Engineer: The target is a phage tail assembly protein from bacteria: MANLSFNFNKIKRTYFNVTLKDGSVLQVKMPTKNTFGKVQALNRLQQDENADVGDVIDTMAGVMADCLSNNLNGIKVNAEQIADDYDIEEMTAFIAEYYEKFVGGIQNNPN

The starting binder is a nanobody: EVQLVESGGGVVQPGGSLRLSCVASRIIFNLALVAWYRQTPGNQRDWLATISLTRAPEYADSVKGRFTVSRDNAKNTVYLQMNSLRPEDTALYYCRDKMFGYWGQGTLVTVSS

In silico complex, binder last:
């Protein structure tokens, strides 16, 4: 008789390898519910043409830091450091790649 | 929600040129990462080009040197200039907001003798 088991530590996972500006590599995981919610909140904020652009940029830095902090390496990424070290277009490019890898397939079938 | 509207498609002879437009609204345009895709029937949408505010545009190998993407921030518009068109460029052309995955409705380009 076969013994059936399930081990959460043995689930084959897709992750996103991200090389930071200091050369370190993070294995970024699929979003938790909280990370997914923050990405969607940023999506809604970007659609507000009256939003203060500085607030949108600060929100982007926070979202990027949270996405990066959800990793297999046990590394916490600080939002203030992201905001200091990365420009707007670098943050935009990361969020776009993160969304395409993990979020877009859930909602928009990004191909 | 984000709205992207493509225009400028039509019928053109091989070797000809066309300029497509993508007008964006309900989005902070200067923060947008906009891409062009095309699709033939029964196939996946193929990425062609991506443009941001200040980074150098990126192109798929299949169109590099023939297509140029540009933007007019005053008009919230992204352009795709298509030169040296070939019959295999016949497709439905879409613009897309890459950050959150919104698509336009598409504009048809037909390259035929």
């Amino acid at each position: 008789m076969a013994n059936l088991s399930f081990n959460f530590n043995k689930i084959k996972r897709t992750y996103f390898n991200v090389t930071l500006k200091d050369g370190s590599v993070l294995q970024v995981k699929m979003p938790t519910k909280n990370t997914f919610g923050k990405v969607q909140a940023l999506n809604r904020l970007q659609q507000d043409e009256n939003a203060d652009v500085g607030d949108v940029i600060d929100t982007m830095a926070g979202v990027m830091a949270d996405c990066l902090s959800n990793n297999l390496n046990g590394i916490k990424v600080n939002a203030e450091q992201i905001a200091d070290d990365y420009d707007i277009e670098e943050m935009t490019a990361f969020i776009a790649e993160y969304y395409e890898k993990f979020v877009g397939g859930i909602q928009n079938n990004p191909n | 929600e984000v709205q992207l509207v493509e225009s400028g498609g039509g019928v053109v002879q091989p070797g000809g040129s066309l300029r497509l437009s993508c007008v964006a609204s309900r989005i902070i345009f200067n923060l947008a990462l906009v891409a062009w895709y095309r699709q033939t029937p029964g196939n996946q949408r193929d990425w062609l080009a991506t443009i941001s505010l200040t980074r150098a545009p990126e192109y798929a190998d299949s169109v590099k040197g023939r297509f140029t993407v540009s933007r007019d921030n005053a008009k919230n518009t992204v352009y795709l200039q298509m030169n040296s068109l070939r019959p295999e460029d016949t497709a439905l052309y879409y613009c897309r907001d890459k950050m959150f995955g919104y698509w336009g409705q598409g504009t048809l380009v037909t390259v035929s003798s």

Where do they meet?

Analyst: On a mostly helical surface. Numbering sequentially along each chain, the binder's CDR1 lies by target Gln46, Glu49 and Val56, CDR2 by Glu89, and CDR3 against a patch including Leu42, Ile95 and Tyr99. All structures and outcomes here are model predictions, unverified by measurement. Each design makes substitutions in the binder's best version so far, the template.

Engineer: Claim: the Glu58→Thr design and the template bind about equally. True or false?

Analyst: False; it is predicted to bind worse. Binder Glu58, in CDR2, has no lasting target contact, and the design yields no reliable pose, so contacts don't explain the loss.

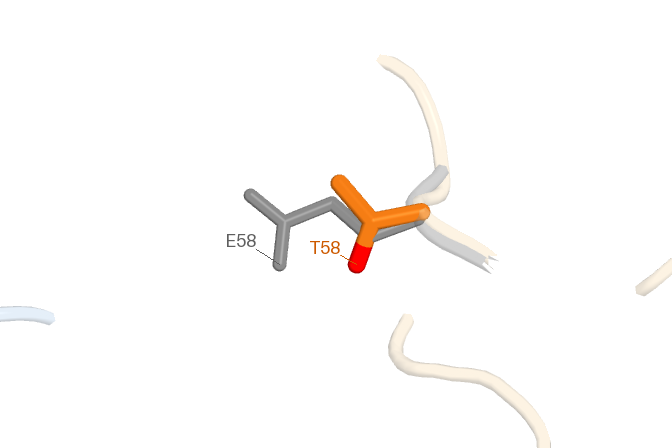
Glu58→Thr on the template's pose, with the old side chain gray and the new orange; target residues, blue in these close-ups, are too distant to appear. Each close-up shows one of several predicted models, with close polar atoms joined by dashes; the discussion ignores those that don't recur across predictions.

Engineer: Does Thr54→Ser make the association less stable?

Analyst: No, predicted stability is about the same. In CDR2, Thr54 rests against target Glu89 and hydrogen-bonds to it through backbone and side chain. Serine keeps no steady contact, so those bonds may be dispensable here. The template stays.

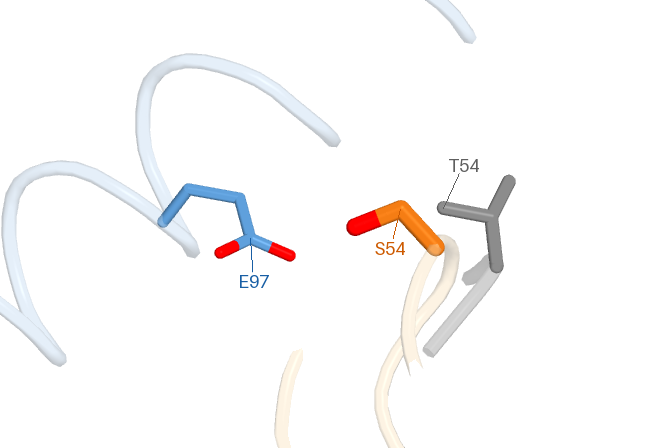
Thr54→Ser near target Glu97, with the old binder laid onto the new pose.

Engineer: Would a Leu31→Pro design lose grip on the target?

Analyst: Yes, its modelled grip loosens. Leu31, in CDR1, leans on target Val56, and with proline the pose is uncertain. Proline has less reach and restricts the backbone, which may distort the loop.

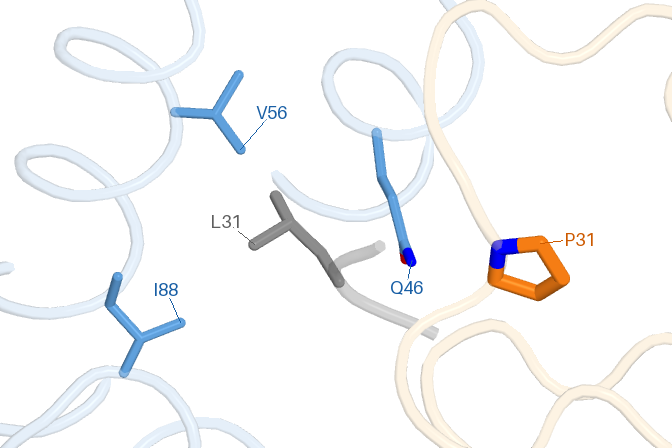
Leu31→Pro on the template's pose, with target Gln46, Val56 and Ile88.

Engineer: Would Arg26→Tyr beat the template at binding?

Analyst: Probably not; it is predicted to fall short. Arg26, in CDR1, hydrogen-bonds to target Glu49 through its backbone. Tyrosine could in principle do likewise, yet no dependable pose emerges, and the contacts leave the cause open.

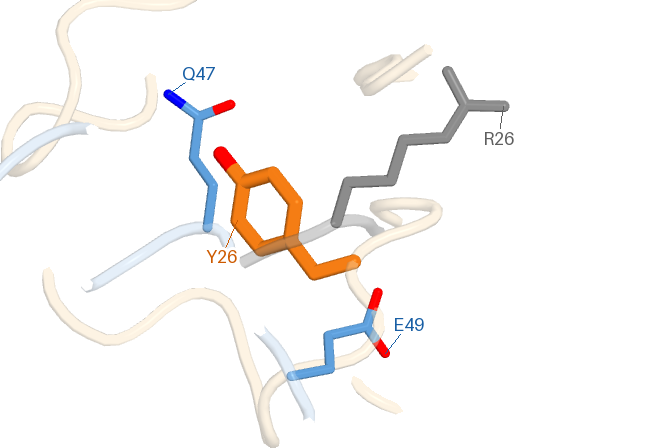
Arg26→Tyr on the template's pose, with target Gln47 and Glu49.

Engineer: Is Ile28→Val about equal to the template?

Analyst: No, its computed binding is worse. Ile28, in CDR1, makes a backbone-to-backbone hydrogen bond with target Gln46 and nestles against Gln46 and Val56. The valine design has no settled pose; perhaps the shorter side chain fills that space poorly.

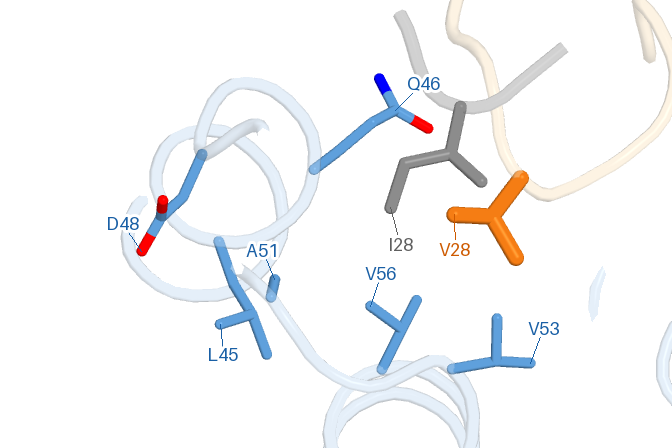
Ile28→Val among target Leu45, Gln46, Asp48, Ala51, Val53 and Val56.

Engineer: Do Arg96→Tyr and Phe100→Thr together destabilize the association?

Analyst: Yes, the predicted loss is large. In CDR3, Arg96 forms a salt bridge with target Glu100, while the binder's Phe100 lies against target Val39, Leu42, Asn43, Gln46 and Tyr99. Both the charge and that broad ring go, and the pose becomes unreliable. Either substitution could be responsible.

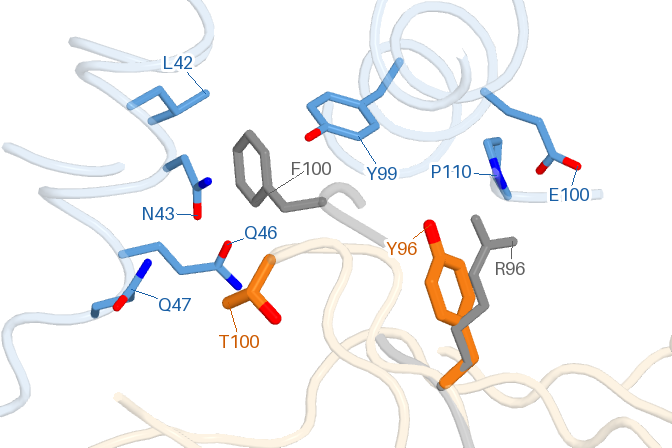
Arg96→Tyr and Phe100→Thr on the template's pose, with target residues including Leu42, Tyr99 and Glu100.

Engineer: Would Ile28→Glu loosen the grip?

Analyst: Yes, it is expected to loosen. The design has no trustworthy pose. Glutamate replaces isoleucine's nonpolar contact with target Val56 by a negative charge near Asp48 and Glu49, which plausibly repel it.

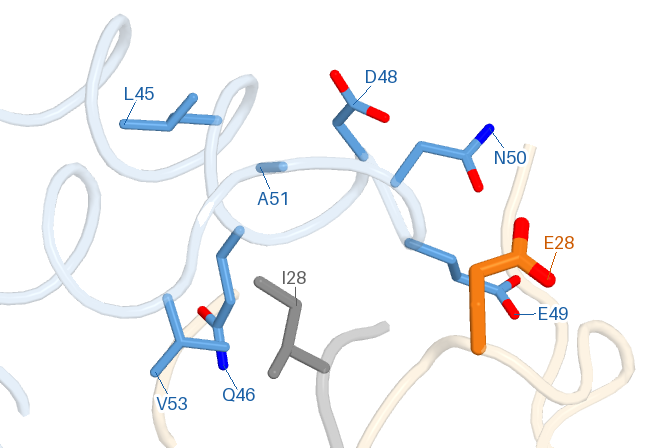
Ile28→Glu on the template's pose, with target residues including Gln46, Asp48 and Glu49.

Engineer: Would Ile27→Gln, Leu53→His, Gly101→Ser and Tyr102→His together outbind the template?

Analyst: Probably not; the prediction is worse. In the template, binder Ile27 touches target Gln46, Leu53's backbone bonds to Glu89, and Tyr102 hydrogen-bonds to Asn43 and Gln47; Gly101 has no steady partner. The new pose is unresolved, and no single substitution can be blamed.

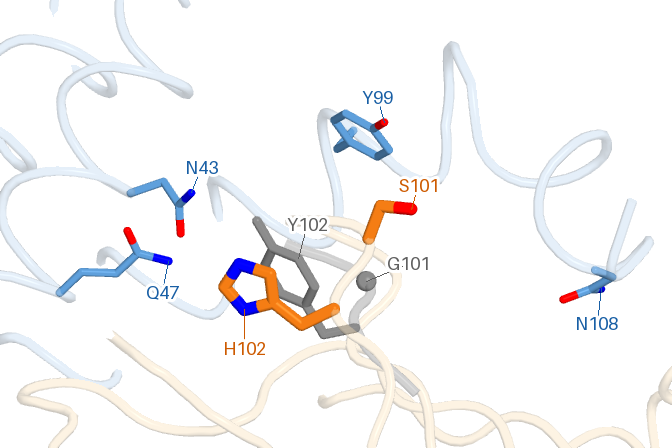
Gly101→Ser and Tyr102→His beside target Asn43, Gln47, Tyr99 and Asn108.

Engineer: Claim: Ile28→Gln binds about as well as the template. True or false?

Analyst: False; it is predicted to bind better. Gln28 keeps the backbone bond to target Gln46 and adds a hydrogen bond to Ala51's backbone. Unlike glutamate, its amide is neutral and can donate such a bond, which may explain the difference. Binder Leu31 also gains contact with target Val53, Ile57 and Ile88, though Ser52, Thr54 and Arg55 lose hydrogen bonds to Glu89. This becomes the template.

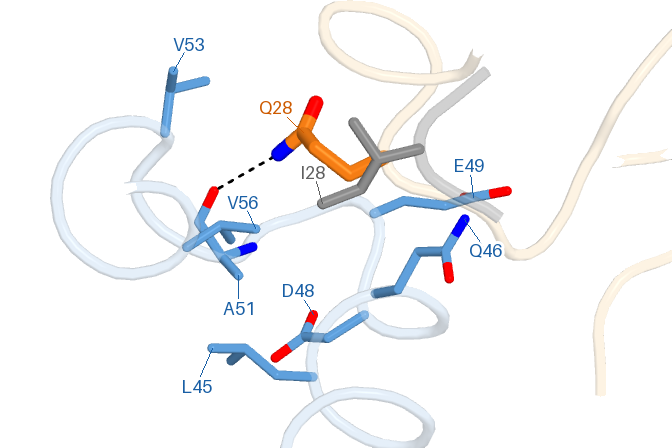
Ile28→Gln among target residues including Gln46, Ala51, Val53 and Val56.

Engineer: Does Ser52→Glu make the association less stable?

Analyst: No, the modelled association is more stable. Ser52, in CDR2, only grazes target Glu89, and glutamate puts a like charge beside it, normally a penalty. However, binder Thr54 and the Arg55 backbone regain their hydrogen bonds to Glu89, so a better-seated loop may outweigh the repulsion. Glu52 joins the template.

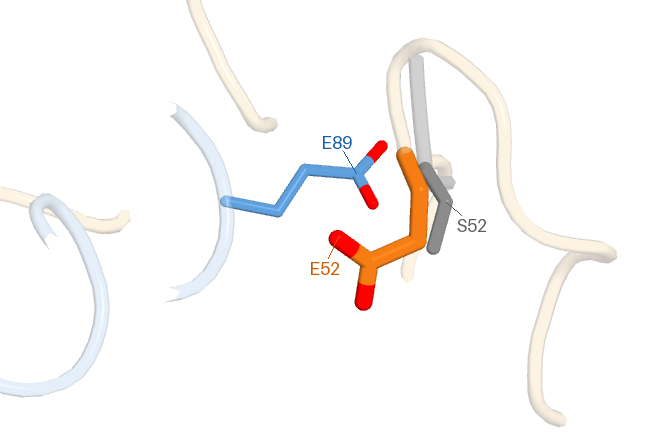
Ser52→Glu beside target Glu89.

Engineer: Would Ile27→Leu, Leu33→Pro, Met99→Gln and Phe100→Pro together cost grip?

Analyst: Yes, a great deal, by prediction. In the template, Ile27 meets target Gln46 and Leu33 meets Glu89 and Thr92, while Met99 and Phe100 cover the patch around target Leu42 and Ile95. No credible pose remains. Lost nonpolar surface and proline's backbone constraints are plausible causes, but they can't be separated.

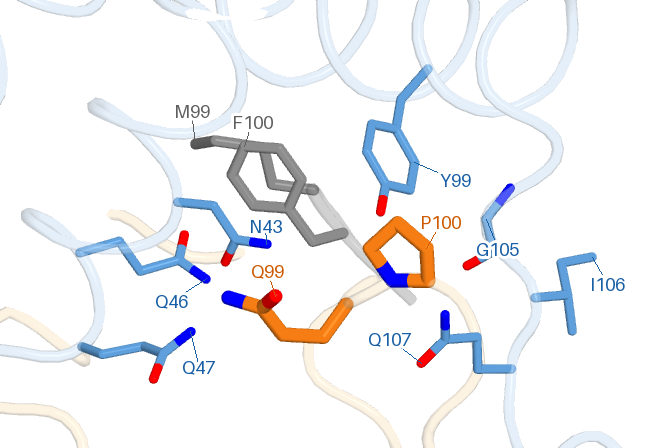
Met99→Gln and Phe100→Pro on the template's pose, with target residues including Asn43, Gln46 and Tyr99.

Engineer: On this template, would Thr54→Ser bind better?

Analyst: Probably not; they are predicted to be even. Serine keeps threonine's backbone and side-chain hydrogen bonds to target Glu89, suggesting that the methyl group adds little. The template keeps Thr54.

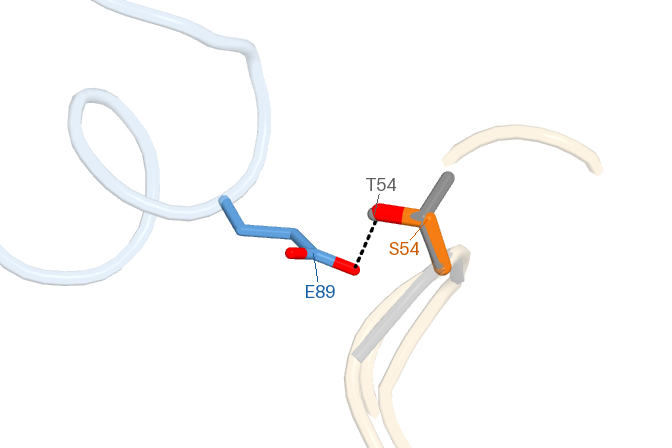
Thr54→Ser beside target Glu89.

Engineer: Is a design with Gln28→Ile and Thr54→Ser about equal to the template?

Analyst: No, its computed binding is far worse, and its pose is uncertain. Since Ser54 alone makes little difference, suspicion falls on position 28. Gln28 touches target Val53 and bonds to Ala51's backbone, a bond isoleucine's side chain cannot make.

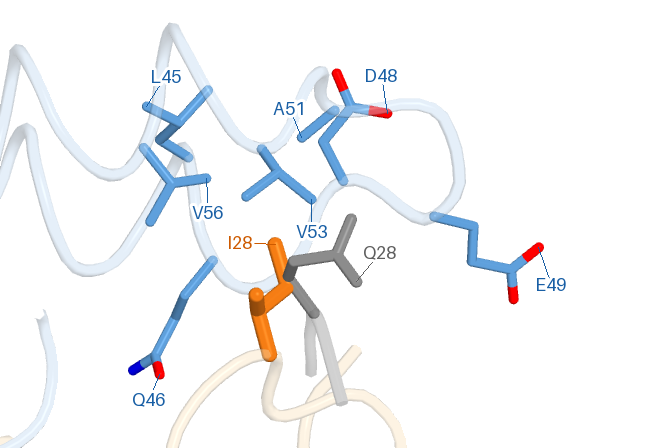
Gln28→Ile among target residues including Gln46, Ala51, Val53 and Val56.

Engineer: Does Arg96→His destabilize the association?

Analyst: Yes, the predicted stability drops sharply. Arg96 has no steady target contact in this template, and histidine has none either. Binder Leu33 loses touch with target Glu89, and Met99 with Leu42, while Gln28 gains a backbone hydrogen bond to Gln46. Those shifts hardly explain so large a loss; arginine may help shape CDR3.

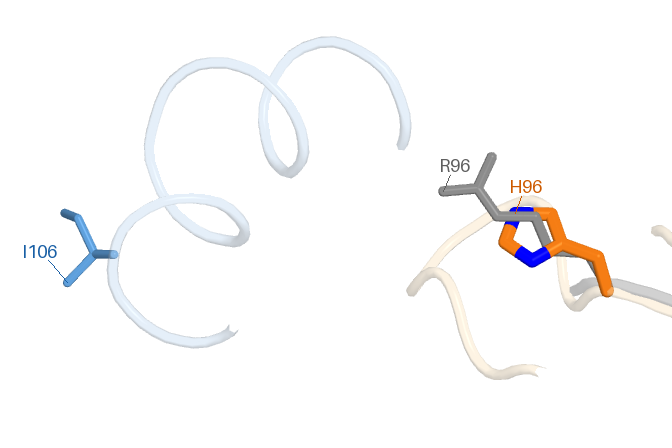
Arg96→His near target Ile106.

Engineer: Would Gln28→Ile, Asn30→Ser, Leu31→Ile and Thr54→Ser together loosen the grip?

Analyst: No, the modelled grip tightens. Ile28 gives up the bond to target Ala51, keeps the backbone bond to Gln46, and fits against Gln46, Asp48 and Val56. Ser30 brushes target Val53, where Asn30 has no steady contact. Ile31 retains leucine's contacts with Val56 and Ile88 but not Val53 or Ile57. Ser54 still bonds to Glu89, and binder Met99 loses target Leu42.

Ile28 with Ser54 fares badly without the substitutions at 30 and 31, so one or both of those make the difference, perhaps by reseating CDR1. All four enter the template.

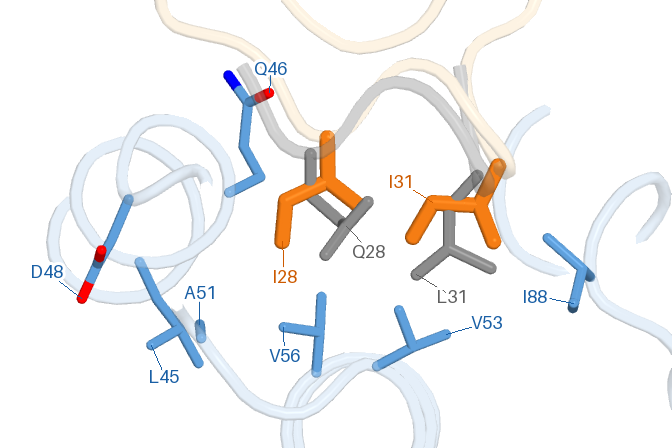
Gln28→Ile and Leu31→Ile with target residues including Gln46, Asp48, Val56 and Ile88.

Engineer: Would Ile28→Met, Arg96→Phe, Lys98→Ser and Phe100→Tyr together beat the template?

Analyst: Probably not; they are predicted to fall far short, with no reliable pose. The design alters Ile28's fit against target Val56, removes Lys98's light contact with Thr92, Ala93 and Ala96, and adds a hydroxyl to the ring lying against Leu42 and Ile95. Losing Arg96 is costly on its own in an earlier template, but its share here is unknown.

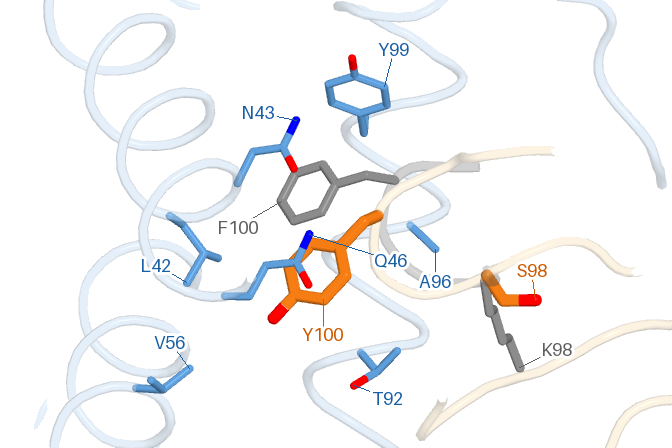
Lys98→Ser and Phe100→Tyr on the template's pose, with target residues including Leu42, Thr92, Ala96 and Tyr99.

Engineer: Claim: Arg26→His with Leu33→Ile binds about as well as the template. True or false?

Analyst: False; it is predicted to bind better. In CDR1, His26 keeps the backbone bond to target Glu49, and Ile33 lies against Glu89 and Thr92 as leucine does. Binder Lys98 settles more firmly on target Ala93. Such similar contacts don't reveal which substitution helps. Both are carried into the template.

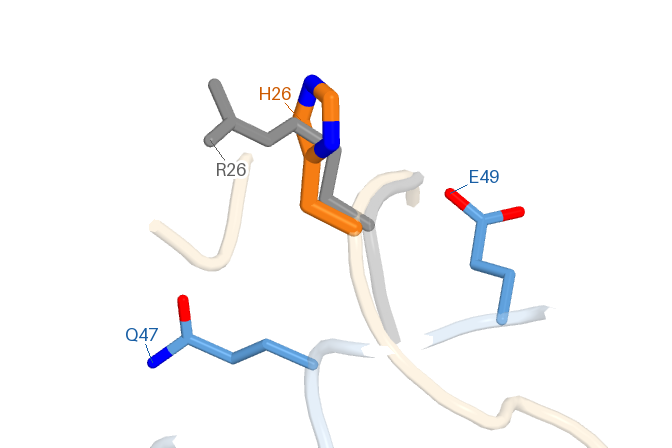
Arg26→His beside target Gln47 and Glu49.

Engineer: Does Met99→Lys make the association less stable?

Analyst: Yes, far less stable in the prediction. Met99, in CDR3, tucks against target Met60, Thr92 and Ile95. Lysine is similarly long and flexible, but burying its charge in that largely nonpolar spot is probably costly, and the design finds no dependable pose.

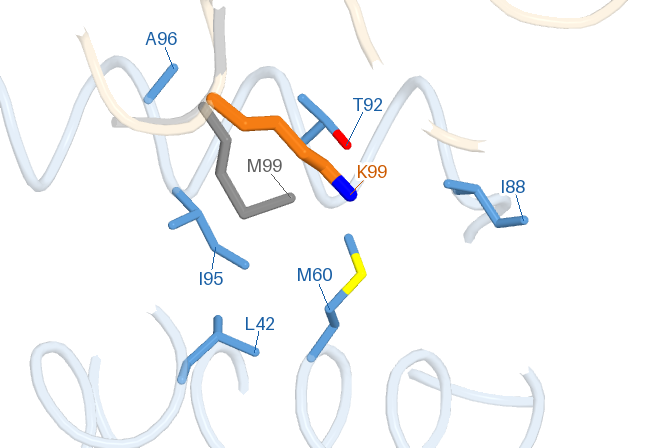
Met99→Lys on the template's pose, with target residues including Met60, Thr92 and Ile95.

Engineer: Which design is best overall?

Analyst: The template carrying Arg26→His, Asn30→Ser, Leu31→Ile, Leu33→Ile, Ser52→Glu and Thr54→Ser, with position 28 back at isoleucine. Its interface is confidently modelled, and it is predicted to bind far better than the starting nanobody.

Its sequence is: EVQLVESGGGVVQPGGSLRLSCVASHIIFSIAIVAWYRQTPGNQRDWLATIELSRAPEYADSVKGRFTVSRDNAKNTVYLQMNSLRPEDTALYYCRDKMFGYWGQGTLVTVSS

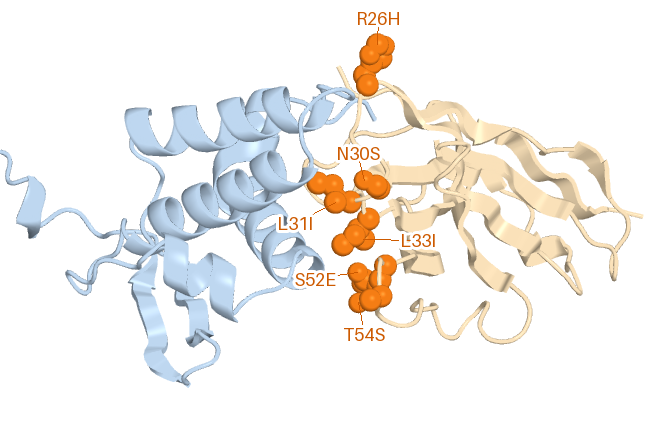
The final complex, with the target pale blue, the binder pale orange and side chains that differ from the start as orange spheres.

Engineer: So what does this target want from a binder?

Analyst: The predictions favor nonpolar CDR3 side chains: Met99 against target Met60, Thr92 and Ile95, and Phe100 against Leu42, Ile95 and Tyr99, though Phe100 is never changed alone. Beside them, binder Tyr102 hydrogen-bonds to target Asn43 and Gln47. Arg96 is worth keeping even without a steady contact.

In CDR1, they favor backbone bonds from positions 26 and 28 to target Glu49 and Gln46, with branched nonpolar side chains at 31 and 33 covering target Val56, Ile88 and Thr92. Position 28 suits glutamine or isoleucine, depending on its neighbors.

CDR2 gathers around target Glu89, with backbone bonds from positions 53 to 55, serine or threonine at 54, and Arg55 forming salt bridges to Asp87, Glu89 and Glu90. Glutamate at 52 is favored despite its charge.

The predictions argue against lysine at 99, histidine at 96, valine or glutamate at 28, proline at 31, tyrosine at 26 and threonine at 58.